The binder, a nanobody, covers a patch of the chemotaxis protein CheW from Actinomycetota where several strands meet the surrounding loops. Hydrophobic side chains lie in the middle of this surface, with polar and charged ones around the rim. Every structure and binding outcome described here is computed, not measured.

Target sequence: MVSASRRKADLTVARVGQLHIGFRLEAVQEVLMGTSITPVPLADPGCAGLINVRGEIMSVVDLAARLDVEPQPEDGKPPSQVIVRTSRGLVAVTVDRVNDVVHAPAEAHEEVQAQTAEFFSGAYALAGRLVLVLDIDRVVWGNIRDAAA

Starting nanobody: QVQLVESGGGPVEAGGSLRLSCAASGRTRRLFDMAWFRQAPGKEREFLSVLNLIIGKPSIADSVKGRFTMSRDPAKITVYLQMNGLKPEDTAVYYCAAARFVILDDPDDLRNYGDWGQGTQVTVSS

Predicted structure:
């Protein structure tokens, strides 16, 4: 099947460190700010713990840690959690902040170089930003591999 | 802990060509852009080119446009600087640099780059 064509996308755009991260809008259930996270002993390095959202318990992924980037929180503001639907249920993804929803035209689409973009499924060049679209299942359920042990 | 290792430098006659390589190793997942700079004796570091590792698109400084090109290996974190039509004024130490974010503005600002190689000498004789 052929897929060299440019694609439009609706994205929730968040910031993690100096990166602009796109979540496909259809995968986002909601965004929360300031939610308490209960730590889980012996959790994987990218797991920040659990949260309770109106009685529903879900794992929290620390996206900065998963991507190996330095978080840049805003002064006086807690980070946000983006609640996403994955192939295995709801997961909360911690980001520094959620900026906006963008409707990216097909002309902004950029193909991702597969070997260096393990966690990204696409990119969009928008208004002076390169928005890196997450592959949610890869980020949440994929194995983290050490670079050159 | 990212290591950048340049290679491919050396003596070359004016009008000749060289291809520099920079191999990245270690925690390379954290790298988003890679760049080439050079520094001639007594001068400040000069920006030559930058390439985004995610989409593979390079940008070249006007001063060397048409003579230098930047590219990457499709299979690994290695970037190249192809230098053609070399002149004695191209004599410098050439440095590879990497950024832990996508550079949107001012790629010549050295503060963007958190990781640097030790450099490779290019000497162009007349």
């Amino acid at each position: 099947m052929v897929s060299a064509s440019r694609r439009k996308a609706d994205l929730t755009v968040a910031r993690v460190g100096q990166l602009h991260i796109g979540f496909r809008l259809e995968a986002v259930q909601e965004v929360l700010m300031g939610t308490s996270i209960t730590p889980v002993p012996l959790a994987d390095p990218g797991c920040a713990g659990l949260i309770n959202v109106r009685g529903e318990i879900m794992s929290v992924v620390d996206l900065a840690a998963r991507l190996d980037v330095e978080p840049q929180p805003e002064d006086g503001k807690p980070p946000s959690q983006v609640i996403v639907r994955t192939s295995r249920g709801l997961v909360a993804v911690t980001v520094d902040r959620v900026n906006d929803v963008v409707h990216a035209p097909a002309e902004a689409h950029e193909e991702v170089q597969a070997q260096t973009a393990e966690f990204f499924s696409g990119a969009y060049a928008l208004a002076g930003r390169l928005v890196l679209v997450l592959d949610i299942d890869r980020v949440v359920w994929g194995n983290i591999r050490d670079a050159a042990a | 802990q990212v290591q950048l290792v340049e290679s491919g430098g050396g003596p070359v006659e004016a009008g000749g060509s060289l291809r520099l390589s920079c191999a990245a190793s270690g925690r390379t997942r954290r790298l988003f852009d890679m760049a080439w700079f050079r520094q001639a004796p007594g001068k400040e570091r000069e920006f030559l080119s930058v390439l985004n590792l995610i989409i593979g698109k390079p940008s070249i400084a006007d001063s060397v446009k048409g003579r230098f090109t930047m590219s990457r290996d499709p299979a690994k974190i290695t970037v190249y600087l192809q230098m053609n039509g070399l002149k004695p004024e191209d004599t410098a130490v050439y440095y590879c640099a990497a950024a832990r974010f996508v550079i949107l503005d001012d790629p010549d600002d050295l503060r963007n780059y958190g990781d640097w190689g030790q450099g490779t000498q290019v000497t162009v004789s007349s």

Residues are numbered sequentially along each chain, not by an antibody scheme. Each candidate is compared with the incumbent, the best design so far, which is initially the starting nanobody.

## Tyrosine at 26

What does G26→Y do in the binder's CDR1 loop? The glycine makes no steady contact with the target.

The mutation is predicted to diminish binding sharply. The candidate has no reliable pose, so its contacts cannot explain the result. Glycine allows backbone shapes that other residues resist, and the loop may need one of them.

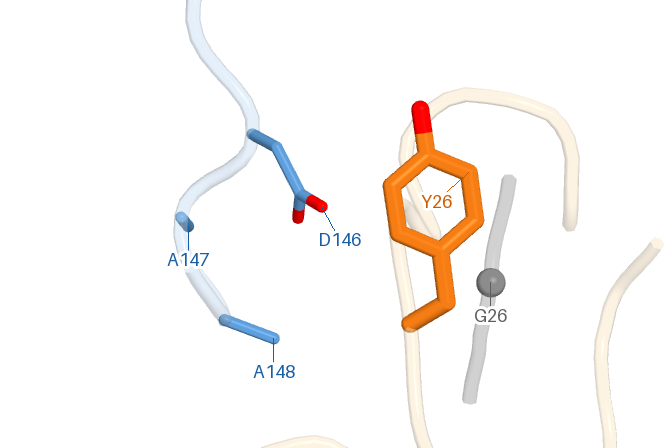
G26→Y near target D146, A147 and A148, with the old side chain in gray, the new one in orange and target residues in blue. The close-ups each come from a single predicted structure, whose polar contacts are dashed; some don't hold up in repeat predictions, and the text doesn't count them.

## Aspartate at 26

How does G26→D fare, with a small acidic side chain replacing the same non-contacting glycine?

It is predicted to diminish binding, and again no dependable pose emerges. Two very different side chains both lose, which suggests that glycine's flexibility or small size matters here.

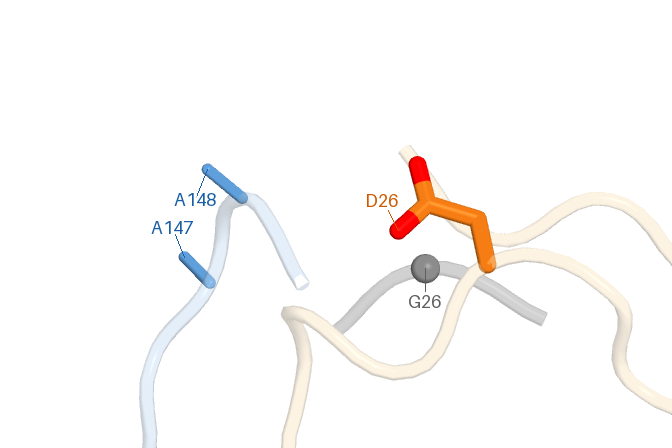
G26→D near target A147 and A148.

## Tyrosine at 56

What happens with G56→Y in CDR2, where the glycine only grazes target Q113?

Predicted binding diminishes, and the model cannot place the binder with confidence. The ring might crowd the target's loop or distort the CDR2 turn, so the glycine stays.

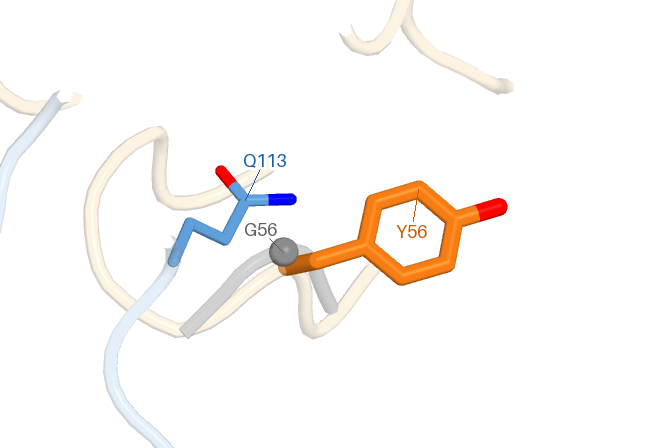
G56→Y beside target Q113.

## Arginine at 32

How does F32→R affect the interface? This CDR1 phenylalanine rests against target L19, V69, F120 and L132.

The change is predicted to diminish binding and leaves the pose uncertain. Those target residues form a hydrophobic pocket, where burying a charge would probably be costly.

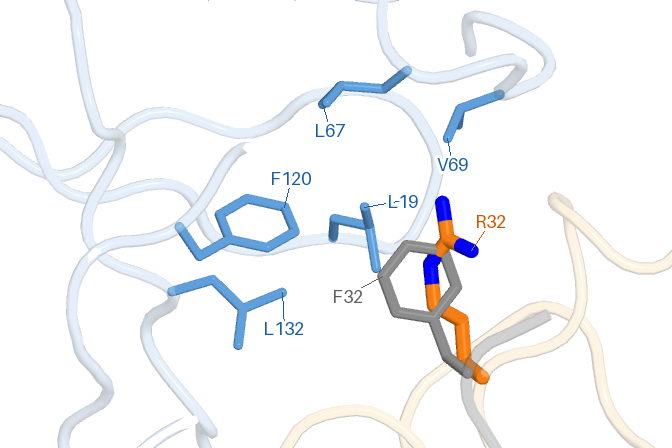
F32→R among target L19, L67, V69, F120 and L132.

## Threonine at 102

What follows from V102→T in CDR3? The valine lies against target L130, and threonine has nearly the same shape, with a hydroxyl in place of one methyl.

This mutation is predicted to boost binding, and the candidate becomes the incumbent. T102 still touches L130 and shows no new hydrogen bond to the target, so the contacts do not explain the gain. Perhaps the hydroxyl suits a partly exposed site.

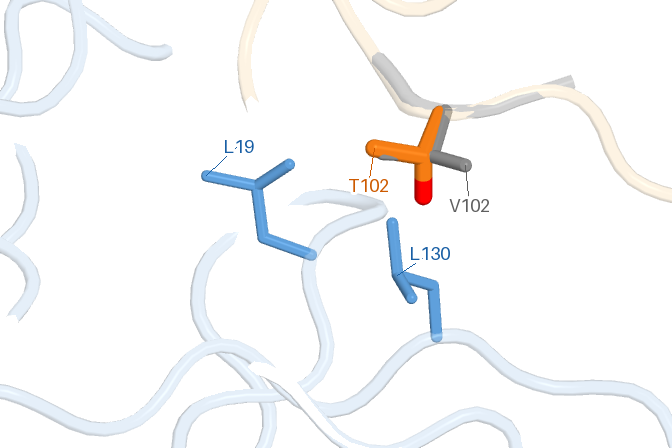
V102→T beside target L19 and L130.

## Histidine at 32

What does F32→H bring to the pocket of target L19, V69, F120 and L132, where the incumbent has phenylalanine?

It is predicted to diminish binding greatly, with no trustworthy pose. Histidine is aromatic but smaller and more polar, and its nitrogens would likely find no partners among these side chains.

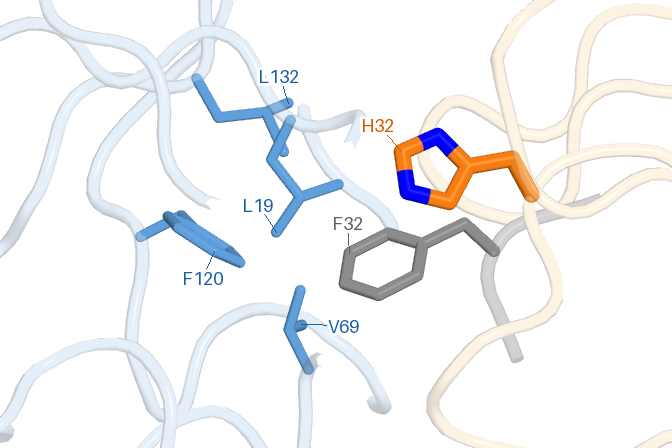
F32→H among target L19, V69, F120 and L132.

## Isoleucine at 32

And F32→I, which trades the ring in that same pocket for a branched hydrocarbon?

Predicted binding diminishes steeply, and the binder finds no settled placement. Hydrophobicity alone seems insufficient. Taken together, arginine, histidine and isoleucine suggest that the pocket favors a side chain that is large, flat and nonpolar.

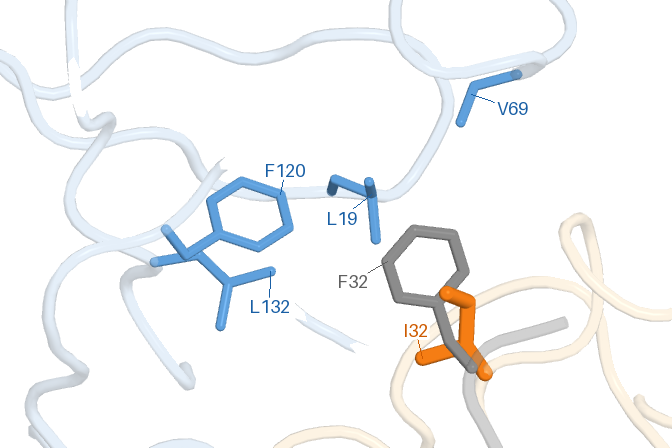
F32→I among target L19, V69, F120 and L132.

## Tryptophan at 29

What is the effect of R29→W in CDR1? The arginine forms a salt bridge with target E118 but also sits near the like charge of target R66.

The swap is predicted to diminish binding severely, and no convincing pose results. Losing the salt bridge probably outweighs any relief from repulsion, and the bulky ring may also fit poorly.

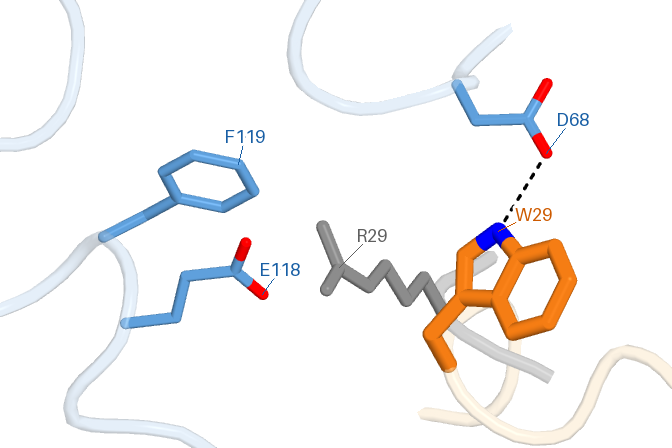
R29→W near target D68, E118 and F119.

## Valine at 53

How does L53→V play out in CDR2? The leucine hydrogen-bonds to target T116 through its backbone.

A large drop in binding is predicted, along with an unreliable pose. Valine has the same backbone groups, so the known contact does not account for this. Its branching close to the backbone may reshape the loop.

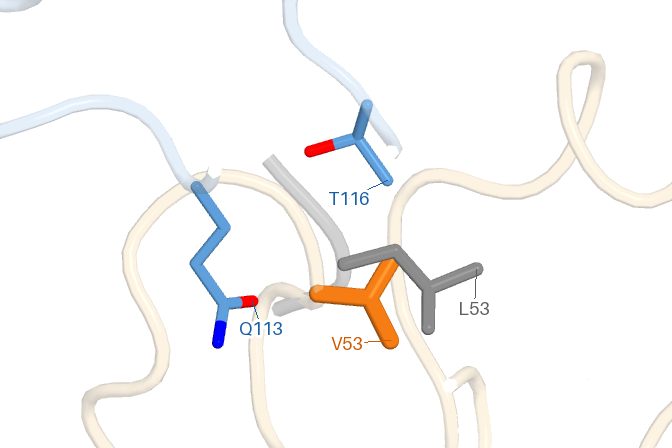
L53→V near target Q113 and T116.

## Serine at 54

What comes of I54→S? This CDR2 isoleucine nestles against target V112, F120 and L132, and shares a backbone-to-backbone hydrogen bond with target Q113.

The mutation is predicted to diminish binding substantially. S54 keeps the backbone bond and now touches and hydrogen-bonds to target T116, but the hydrophobic contacts vanish. Binder L53 and R72 also lose their hydrogen bonds to T116, and binder F32 parts from target L132. The new polar contact appears to be poor payment for an emptied hydrophobic site.

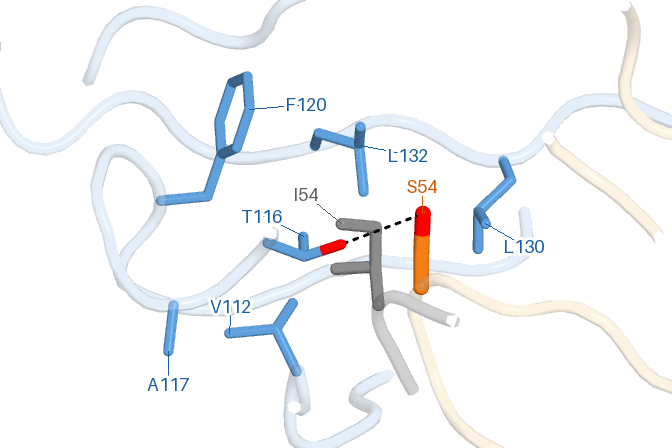
I54→S among target V112, T116, A117, F120, L130 and L132.

## Glutamate at 29

What does reversing a charge with R29→E do, given that the arginine pairs with target E118 and lies near target R66?

Binding is predicted to diminish markedly, and the pose is left in doubt. Glutamate could attract R66, but it would repel E118. As with tryptophan, the lost salt bridge is a plausible cause.

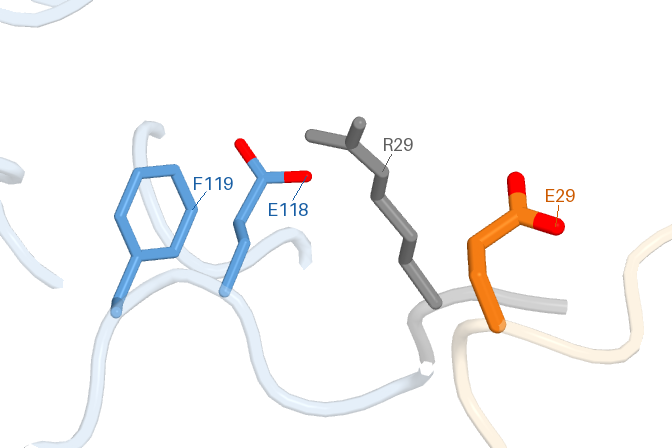
R29→E near target E118 and F119.

## Tryptophan at 101

How does a larger ring, F101→W, fare in CDR3, where the phenylalanine leans on target Q18?

It is predicted to diminish binding. W101 still meets Q18, but the binder's framework residues R72 and I77 lose hold of target T116, while binder I54 gains contact with it. The extra bulk may shift the whole nanobody slightly.

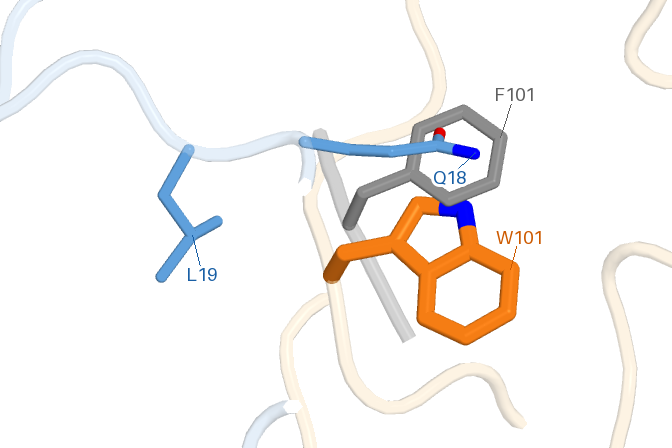
F101→W beside target Q18 and L19.

## Valine at 55

What about I55→V in CDR2? The isoleucine lies against target E110, and its backbone hydrogen-bonds to target Q113.

The shorter side chain is predicted to diminish binding. V55 keeps both contacts and also touches target L130. Elsewhere, binder I54 gains packing against target T116 while R72 and I77 lose theirs, and binder L104 leaves target G128. The loop may settle differently at a cost to its neighbors.

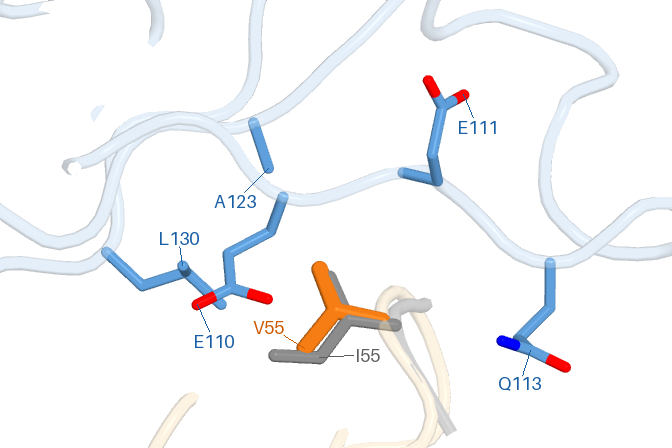
I55→V among target E110, E111, Q113, A123 and L130.

## Leucine at 101

What happens when F101→L replaces the ring resting on target Q18 with an aliphatic side chain?

Predicted binding diminishes. L101 still reaches Q18, but binder F32 loses target L132, binder I54 loses target F120, and binder R72 no longer packs against target T116. With both larger and smaller residues losing, phenylalanine may help to seat the binder.

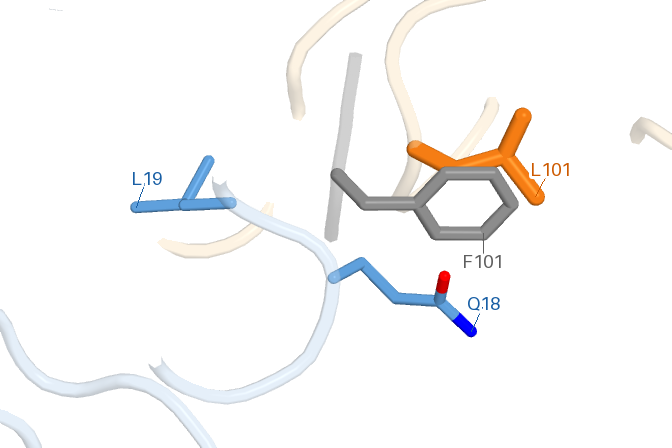
F101→L beside target Q18 and L19.

## Aspartate at 104

What does L104→D do in CDR3? In the incumbent, the leucine lies along target G128, R129 and L130.

The mutation is predicted to boost binding strongly, and this candidate takes over as incumbent, with T102 retained. D104 gives up the leucine's contacts and instead packs against target H20 and hydrogen-bonds to it. A specific polar partner likely suits this rim better than surface hydrophobic packing. Nearby target R129 might also favor a negative charge, though no salt bridge appears.

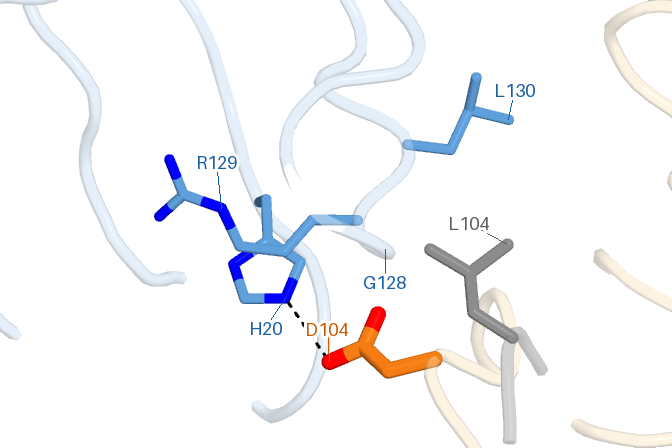
L104→D near target H20, G128, R129 and L130.

## Leucine at 101 with D104

How does F101→L behave now that the binder carries D104? The phenylalanine still rests on target Q18.

This time it is predicted to diminish binding by a wide margin. L101 keeps the Q18 contact and no other contact changes, so the contacts leave the drop unexplained. The preference for phenylalanine holds in both backgrounds.

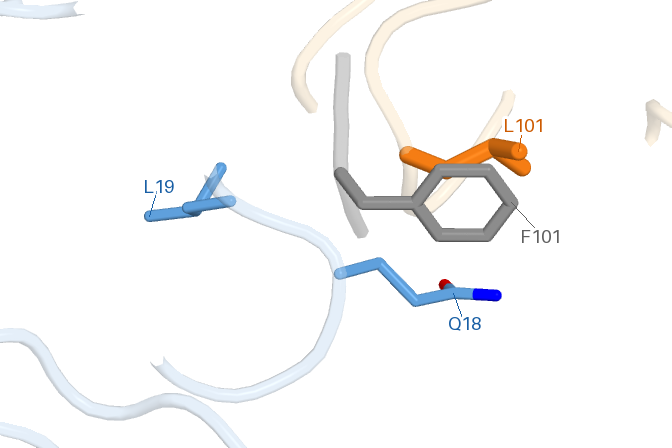
F101→L beside target Q18 and L19 in the binder carrying D104.

## Isoleucine at 102

What results from T102→I, a larger, nonpolar replacement for the threonine touching target L130?

Binding is predicted to diminish considerably. I102 reaches target L19 and L132 as well as L130, and binder R72 picks up target Q113, but binder F32 loses L132. Isoleucine may intrude on the phenylalanine's pocket. Threonine has now outperformed both valine and isoleucine, consistent with a site that favors a small, partly polar residue.

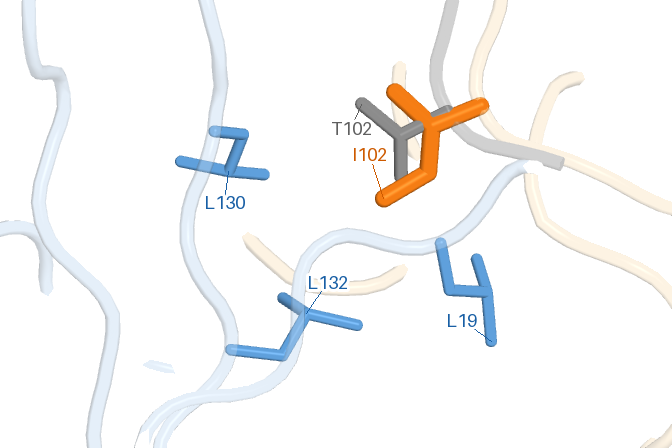
T102→I among target L19, L130 and L132.

## Phenylalanine at 55

How does I55→F fare, where the incumbent's isoleucine sits against target E110 and L130?

The ring is predicted to diminish binding sharply, and no credible pose is found. It may be too bulky for the space. Since valine also lost, isoleucine appears to offer the closest fit of the three.

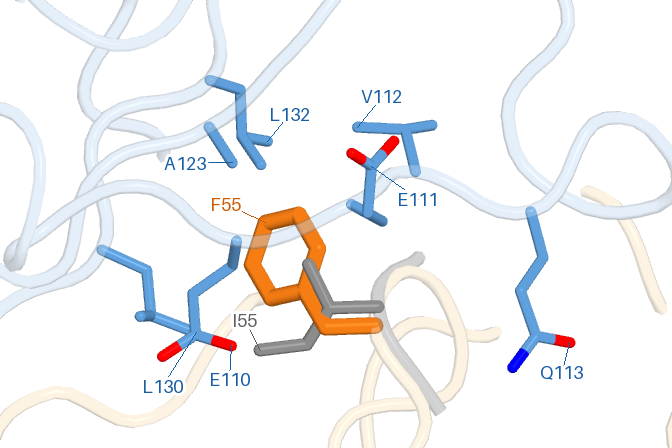
I55→F among target E110, V112, Q113, L130 and L132.

## What this target wants

The best design overall carries V102→T/L104→D. It is predicted to bind far better than the starting nanobody, with a confidently modelled interface.

Final nanobody: QVQLVESGGGPVEAGGSLRLSCAASGRTRRLFDMAWFRQAPGKEREFLSVLNLIIGKPSIADSVKGRFTMSRDPAKITVYLQMNGLKPEDTAVYYCAAARFTIDDDPDDLRNYGDWGQGTQVTVSS

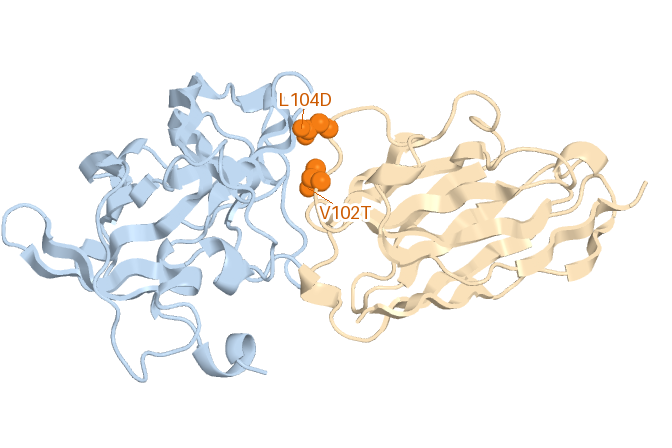
The final complex, with the target in pale blue, the binder in pale orange and the side chains changed by V102→T/L104→D as orange spheres.

The predictions favor a closely fitted hydrophobic center. Binder F32 supplies a nonpolar ring to target L19, V69, F120 and L132, and binder I54 packs beside it against target V112, F120 and L132. Isoleucine is preferred at binder position 55, against target E110 and L130, and phenylalanine at 101, against target Q18.

At the rim, they favor polar side chains with suitable partners. The binder does best with a small threonine at 102 by target L130, an aspartate at 104 bonded to target H20, and an arginine at 29, which pairs with target E118 and D146 in the final model. Binder R27 and K57 form salt bridges with target D68 and E110, respectively. Binder R30 touches target D68, and framework R72 and I77 hold target T116. None of these supporting positions was mutated, so their importance is untested.

The predictions argue against polar residues at binder positions 32 and 54, losing the positive charge at 29, resizing 32, 55 or 101, and adding hydrophobic bulk at 102. They also favor keeping binder G26, L53 and G56, which may shape the loops even though they offer the target little or no side-chain contact.